# Reading a Minibinder Interface on a TIGR02265 Family Protein

The surface this binder covers is mostly helical, with a patch of aromatic and aliphatic side chains, several arginines, and neighbouring loops and strands. It belongs to a TIGR02265 family protein from Myxococcota, and the sequence may represent one domain.

Target sequence: MTAGEVQVRGIAFANLLEATRDLCGPEVAEALRGALGGAAGADVRADTLRTMGWYPVADLREAYVFLCAHVGDPELPRSIGRYGLSRHLPAYWRMFLRALSPGFILRRAGTVLRRYFLGAEVEVLEHWKGRARMRVWGLRGFDANLWADFHGAVIGALEAGGAQDVEIEARDGGQGDAHHAELAVRWREE

Starting 64-residue minibinder: MPLSDANSEEQKAKDRAIAAIGAEFLRRFIERSKGKMNPVPGTNLAMLFADDEEEFEEVVAAQR

Computed backbone of the complex, before any changes:
Amino acid sequence: MTAGEVQVRGIAFANLLEATRDLCGPEVAEALRGALGGAAGADVRADTLRTMGWYPVADLREAYVFLCAHVGDPELPRSIGRYGLSRHLPAYWRMFLRALSPGFILRRAGTVLRRYFLGAEVEVLEHWKGRARMRVWGLRGFDANLWADFHGAVIGALEAGGAQDVEIEARDGGQGDAHHAELAVRWREE
Amino acid sequence: MPLSDANSEEQKAKDRAIAAIGAEFLRRFIERSKGKMNPVPGTNLAMLFADDEEEFEEVVAAQR
């Protein structure tokens, strides 16, 4: 059914449940845990989720369909994506990440994306202080919610690296069921 | 005004060196926390800092 769609690392589901619990409360997180479909849902409920295993992205897409309908907050996927990078880290890790700069985070984006999504690629086209342009492709199976999650994740990662007032503009793709994006990213340093 | 070409070999070498430092901090973090912590933060840090895919898999596997 989802042949040709990317796969996502199992950690995405653990991140999703943890963020949902913290942002929406334990009752919502438990409802999500019960409603999760596919192999990811089965493994989550059996407490056998392989955090570095590969799961169909459809399982994550359907998780967001359920969650957004249940909570009624259209910004929730972006908030969840933004939530996850530095949560539960000791303060010295957060300080270390901030010292790396937003630029380092962006230049590692290709490695990170490929570790999260099997079949995805990214290229940073331009980078100046406080702004960058990037191209992402291969994201077959993404929908509006997964794109919002992705945009949130970029924001959260840059914030971990010290960026403020992060804005992302999808100049092409990067929304709906697009498989690709050209993104302009801006932020303030200091 | 451009700071640097994102694909320059000099910048790539600097980024690899920074990632190696982060990977070493990560290995020490996981070793001190072995068996005591939620694996989610360590796995997320490995996404950013592990030097290659073999190290990435080793780091994440060590958390369980």

All structures here are computed, and the binding outcomes come from assessing those structures, not from measurement. Each mutant is made from and compared with the reference, meaning the best design so far. Mutations are always in the binder.

## 1. Pro2 to Arg

Problem: Pro2, in the binder's opening loop, rests against target Trp128. With Arg here, is predicted binding stronger or weaker?

Solution: Neither; it is about equal, and the reference stays. Arg2 only grazes target His127 and Trp128, suggesting that the proline's contact contributes little.

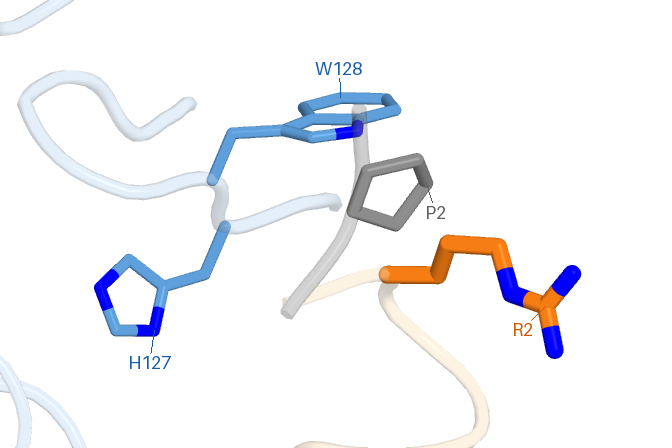
Pro2 to Arg beside target His127 and Trp128, with the old side chain gray, the new one orange and target residues blue. Throughout, dashed lines are the polar contacts of just the one model drawn; a bond that most other predictions lack is treated as absent in the text.

## 2. Gly22 to Asn

Problem: Gly22, in helix 2, lightly brushes target Trp93 and Phe96. If we introduce Asn, should we expect the binder to improve?

Solution: No, expect a decline, so Gly22 stays. The mutant cannot be placed reliably on the target. Glycine has no side chain, and an added amide may crowd this close approach to the aromatic rings.

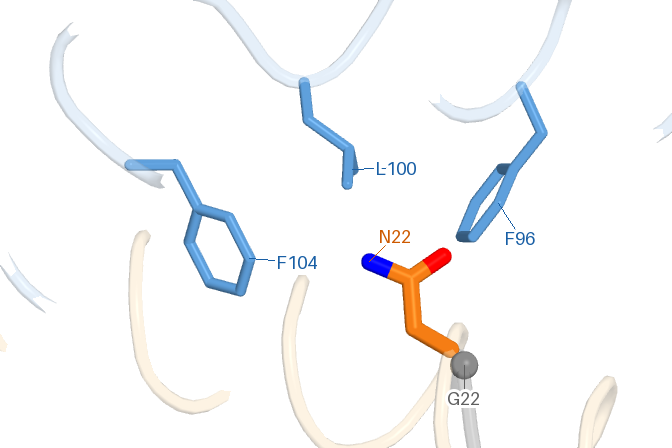
Gly22 to Asn, overlaid on the reference pose, near target Phe96, Leu100 and Phe104.

## 3. Ala50 to Asp

Problem: Ala50, in the loop after helix 3, hydrogen-bonds through its backbone to target Arg108 and Arg115. True or false: Asp here changes predicted binding very little.

Solution: False; modelled binding deteriorates, and Ala50 stays. No dependable bound arrangement emerges. Although Asp complements arginine in charge, it may disturb the loop geometry that these backbone bonds require.

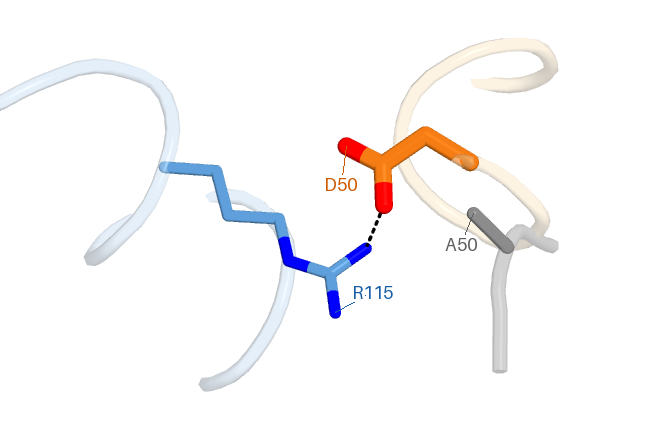
Ala50 to Asp beside target Arg115.

## 4. Phe49 to Lys

Problem: Phe49, in helix 3, nestles among target Trp93, Phe96, Leu97, Leu100 and Phe104. If we change it to Lys, do we lose predicted affinity?

Solution: Yes, predicted affinity falls, and Phe49 stays. The mutant's placement is uncertain. Lysine probably fills this hydrophobic pocket poorly and brings a charge that is costly to bury.

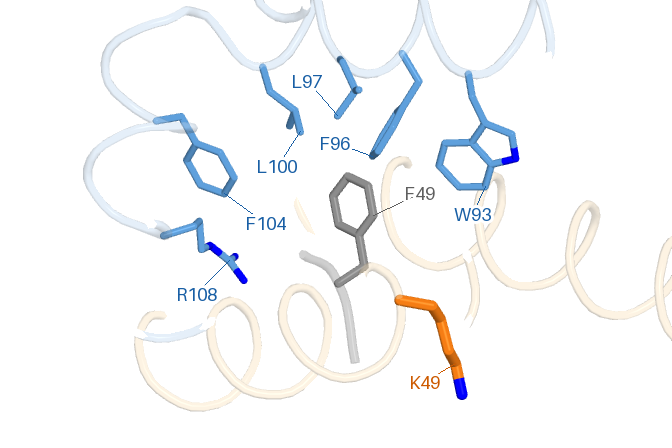
Phe49 to Lys among target Trp93, Phe96, Leu97, Leu100, Phe104 and Arg108.

## 5. Met47 to Asp

Problem: Met47, in helix 3, lies against target Arg9, Arg115 and Tyr116, and its backbone hydrogen-bonds to Arg115. Is Asp likely to strengthen binding in the model?

Solution: No, it probably weakens it, so Met47 stays. The prediction settles on no trustworthy complex. Methionine's long nonpolar chain can lie along arginine stems and a tyrosine ring, which short, charged Asp presumably cannot match.

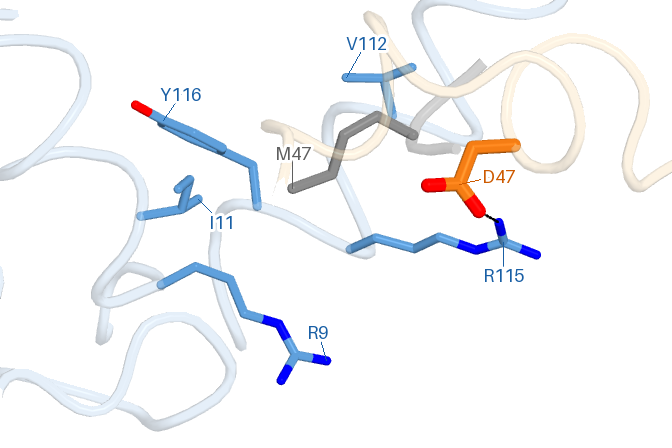
Met47 to Asp near target Arg9, Ile11, Val112, Arg115 and Tyr116.

## 6. Ala46 to Gln

Problem: Ala46, in helix 3, makes a backbone hydrogen bond to target Arg115. Which word fits the Gln mutant's predicted binding: stronger or weaker?

Solution: Neither; the two designs are computed to be about equal, and the reference stands. Gln46 keeps the backbone bond and adds no contact, so the side chain seems to matter little.

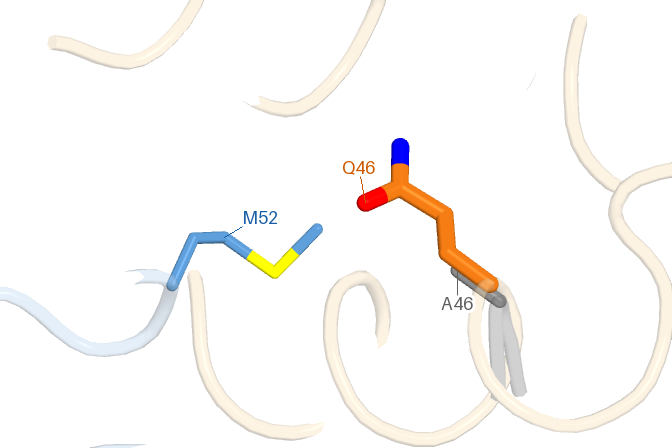
Ala46 to Gln near target Met52.

## 7. Leu48 to His

Problem: Leu48, in helix 3, touches target Ile105, Arg108 and Val112, with a backbone hydrogen bond to Arg108. Should we expect His to improve the binder?

Solution: No, expect no meaningful change; Leu48 stays. His48 keeps the backbone bond and meets target Leu85 and Val112. Binder Thr43 gains contacts with target Thr51 and Met52, while binder Phe29 leaves target Trp93 and binder Asn38 loses its hydrogen bond to target Glu18. The gains and losses may cancel.

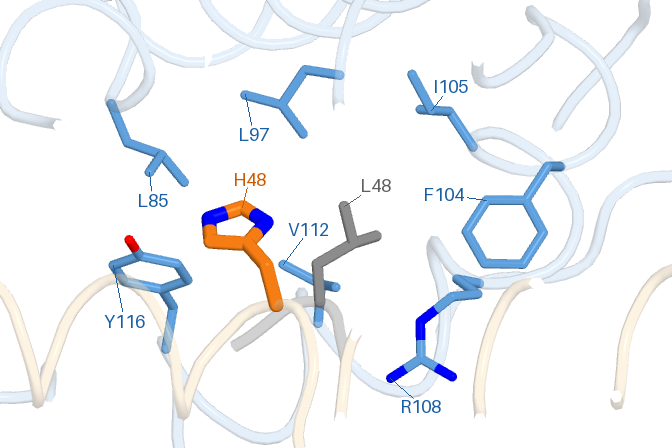
Leu48 to His with target Leu85, Ile105, Arg108 and Val112 among its surroundings.

## 8. Pro2 to Ile

Problem: Pro2 sits against target Trp128 near the binder's N-terminus. True or false: Ile here changes predicted binding very little.

Solution: True, and the reference is unchanged. Ile2 only skims Trp128. With charged and hydrophobic replacements both tolerated, this position appears peripheral.

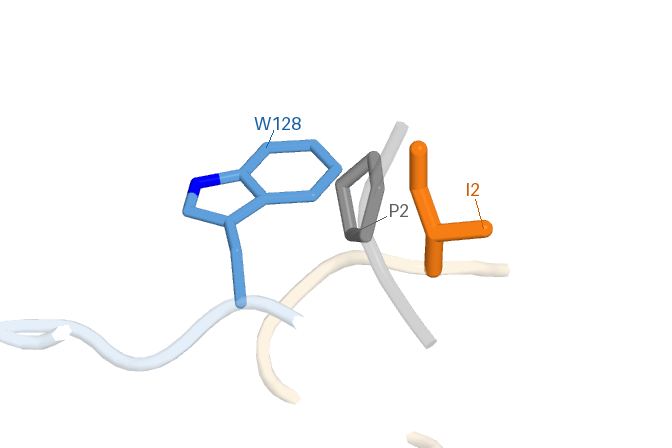
Pro2 to Ile beside target Trp128, with the reference binder overlaid on the mutant pose.

## 9. Glu57 to Arg

Problem: Glu57, in helix 4, has no consistent contact with the target. If we change it to Arg, do we lose predicted affinity?

Solution: No, we gain a great deal in the prediction, and this mutant becomes the reference. Arg57 lies against target Met52, and binder Met47 reaches target Ile11. However, Arg57 also approaches the like-charged target Arg9, and binder Glu53 loses its salt bridge to target Arg115. The added packing may help, but these contacts do not readily explain so large a gain.

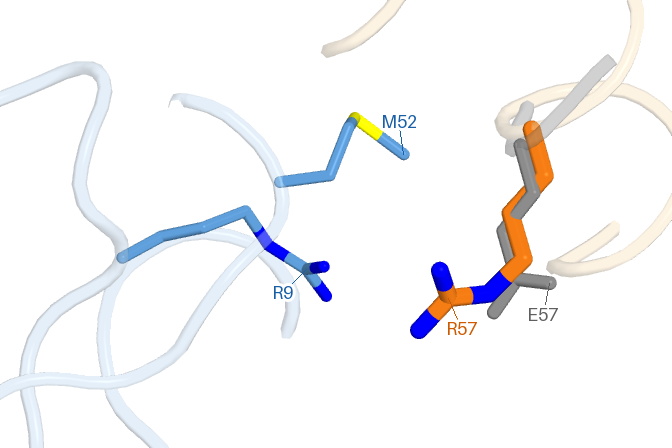
Glu57 to Arg near target Arg9 and Met52.

## 10. Phe25 to Trp

Problem: Phe25, in helix 2, meets target Tyr92, Trp93 and Phe96 in the current reference. Is Trp likely to strengthen modelled binding?

Solution: No, it probably weakens it, and Phe25 stays. Trp25 touches the same residues, so the contacts alone do not explain the decline. The larger ring may fit less comfortably.

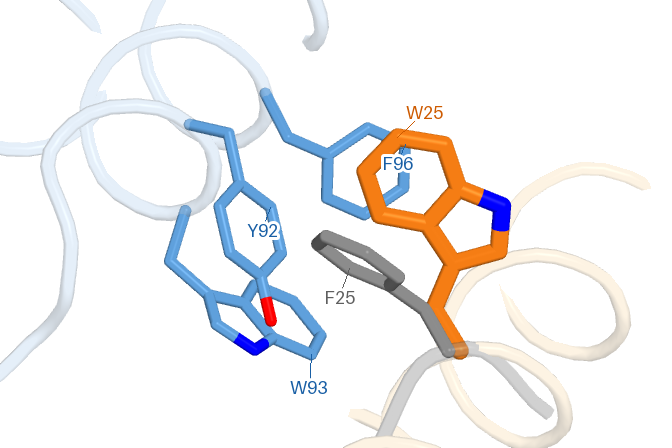
Phe25 to Trp against target Tyr92, Trp93 and Phe96.

## 11. Phe25 to Asp

Problem: Phe25 faces the aromatic cluster of target Tyr92, Trp93 and Phe96. With Asp here, is predicted binding stronger or weaker?

Solution: Far weaker in the model, so Phe25 stays. No credible docking arrangement is found. Asp removes the ring and puts a charge against a largely nonpolar surface, probably a double penalty.

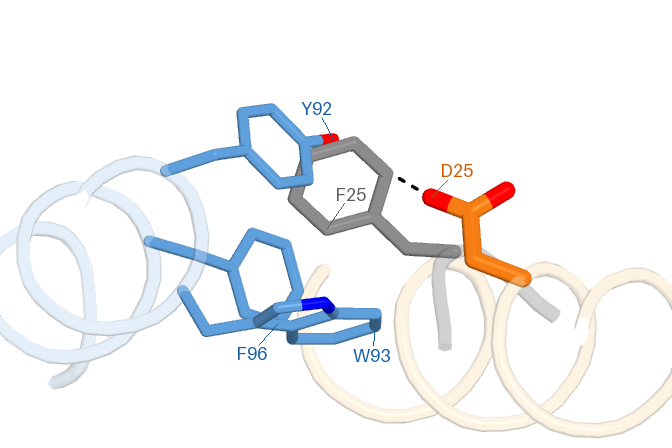
Phe25 to Asp beside target Tyr92, Trp93 and Phe96.

## 12. Leu45 to Val

Problem: Leu45, in helix 3, contacts target Leu89, Trp93 and Leu97. If we introduce Val, should we expect an improvement?

Solution: No, expect a decline; Leu45 stays. Val45 keeps Leu89 and Trp93 but no longer reaches Leu97. Other contacts shift both ways, with binder Leu26 and Phe29 losing some and binder Ile18, Val40 and Pro41 gaining some. Valine is shorter and less favourable in helices, and either property could contribute.

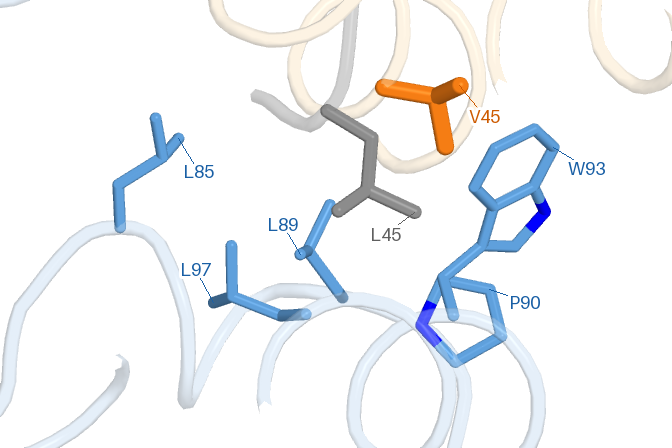
Leu45 to Val near target Leu85, Leu89, Pro90, Trp93 and Leu97.

## 13. Gly22 to Glu

Problem: Gly22 makes only glancing contact with target Trp93 and Phe96. True or false: Glu here changes predicted binding very little.

Solution: False; computed binding deteriorates sharply, and Gly22 stays. The mutant has no well-defined position on the target. Both Asn and Glu add bulk and polarity beside a hydrophobic patch, and glutamate's charge may make matters worse.

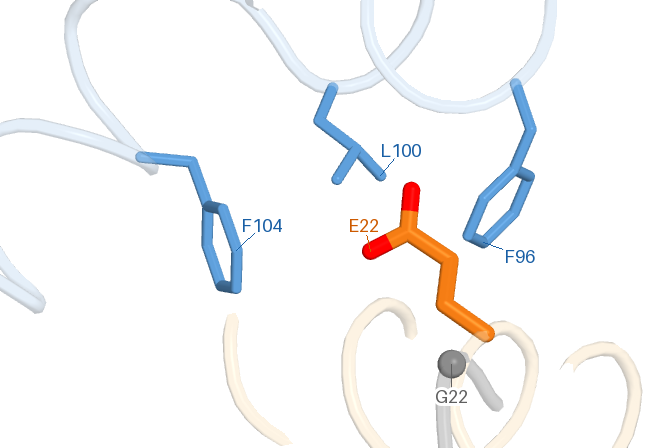
Gly22 to Glu, overlaid on the reference pose, near target Phe96, Leu100 and Phe104.

## 14. Phe25 to Leu

Problem: Phe25 presses against target Tyr92, Trp93 and Phe96. If we substitute Leu, do we lose predicted affinity?

Solution: Yes, modelled affinity falls, and Phe25 stays. Leu25 retains Trp93 and Phe96 but misses Tyr92, and binder Arg57 no longer sits close to target Arg9. Taken with Trp and Asp, this suggests that the site needs phenylalanine's size and shape as well as its hydrophobicity.

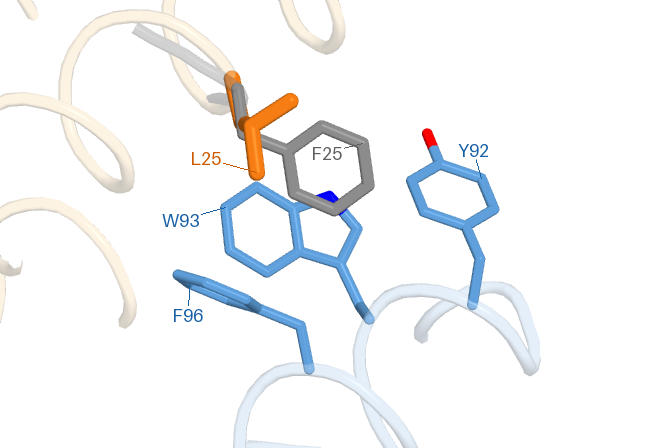
Phe25 to Leu against target Tyr92, Trp93 and Phe96.

## 15. Pro41 to Ser

Problem: Pro41, in helix 3, rests on target Leu89. Is Ser likely to strengthen binding in the model?

Solution: Yes, likely, and the mutant, carrying Ser41 and Arg57, becomes the reference. Ser41 only brushes target His88 and Leu89, but binder Asn38 now meets target His88 and binder Val40 meets target Asn15. Binder Asp15, Ile21 and Phe25 lose packing against target Arg107, Phe96 and Tyr92, respectively. Removing proline's rigid ring may let this segment settle better, though the contacts are mixed.

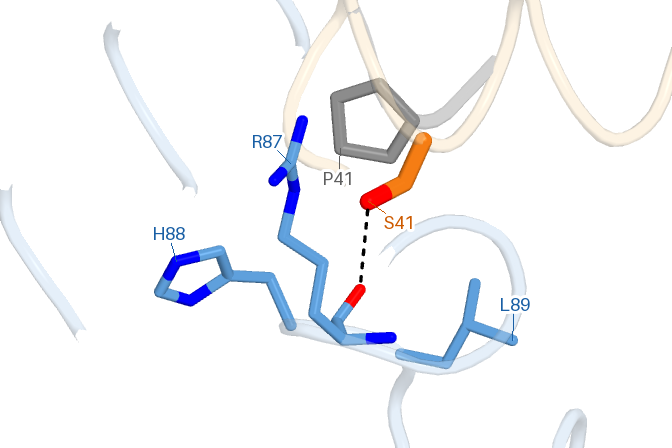
Pro41 to Ser near target Arg87, His88 and Leu89.

## 16. Arg57 to Glu

Problem: Arg57 touches target Met52 and lies near target Arg9. If we restore Glu while keeping Ser41, is predicted binding stronger or weaker?

Solution: Weaker, by the prediction, so Arg57 stays. Glu57 also touches Met52, the like-charge pairing disappears, and binder Glu53 regains its salt bridge to target Arg115. Binder Ala6 and Asp15 gain contact with target Arg107, while binder Phe29 leaves target Pro90. Arginine is thus favoured in both backgrounds, for reasons the contacts leave unclear.

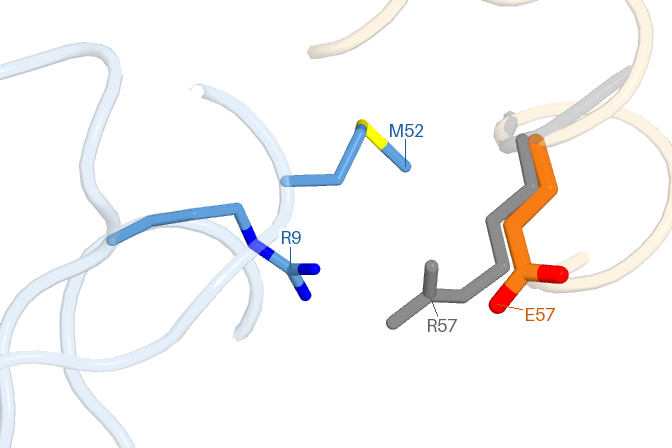
Arg57 to Glu near target Arg9 and Met52.

## 17. Asn44 to Tyr

Problem: Asn44, in helix 3, hydrogen-bonds to target Asn15. If we introduce Tyr, should we expect the binder to improve?

Solution: Yes, improvement is expected, and this mutant becomes the reference. Tyr44 lies against target Ile11, Asn15, Gly84, Leu85 and Tyr116, with hydrogen bonds to Asn15 and Tyr116. Binder Asp15, Leu45 and Leu48 also gain contacts, while binder Met47 leaves target Ile11. Tyrosine probably fills spare room while preserving the polar link.

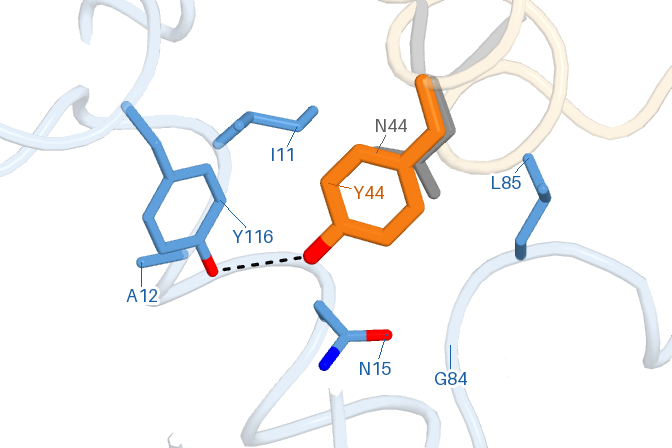
Asn44 to Tyr among target Ile11, Ala12, Asn15, Gly84, Leu85 and Tyr116.

## What this target wants from a binder

The best design combines Pro41 to Ser, Asn44 to Tyr and Glu57 to Arg. Its interface is confidently modelled, and it is predicted to bind far better than the starting design.

Final sequence: MPLSDANSEEQKAKDRAIAAIGAEFLRRFIERSKGKMNPVSGTYLAMLFADDEEEFREVVAAQR

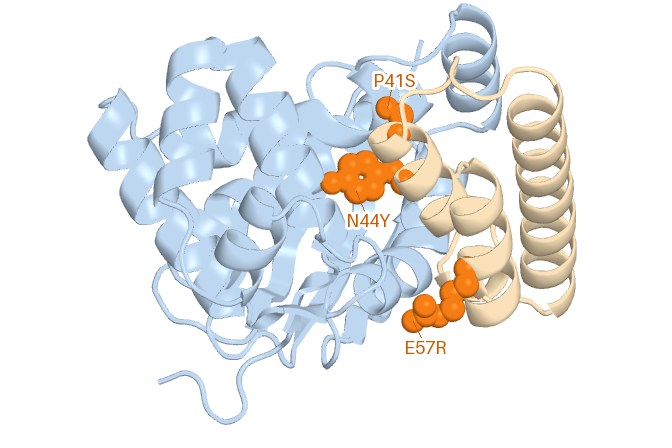
The final complex, with the target pale blue, the binder pale orange and side chains that differ from the start as orange spheres.

The predictions favour a closely fitted hydrophobic centre, with binder Phe25, Leu45 and Phe49 covering the patch around target Trp93, Phe96 and Leu97, and Gly22 leaving room for a close approach. Beside it, they favour Tyr44, which both packs and hydrogen-bonds, and nonpolar Met47 against target Arg115 and Tyr116. The backbone at binder positions 47, 48 and 50 bonds to target Arg108 and Arg115. Ser41 and Arg57 are also preferred, though less easily explained, while positions 2, 46 and 48 tolerate the replacements tried.

The predictions argue against charge at binder positions 25 and 49, polar bulk at 22, a larger ring or leucine at 25, and valine at 45. They also discourage choosing acidic residues simply because target arginines are nearby: Asp47, Asp50 and Glu57 all fare worse in the models than Met47, Ala50 and Arg57.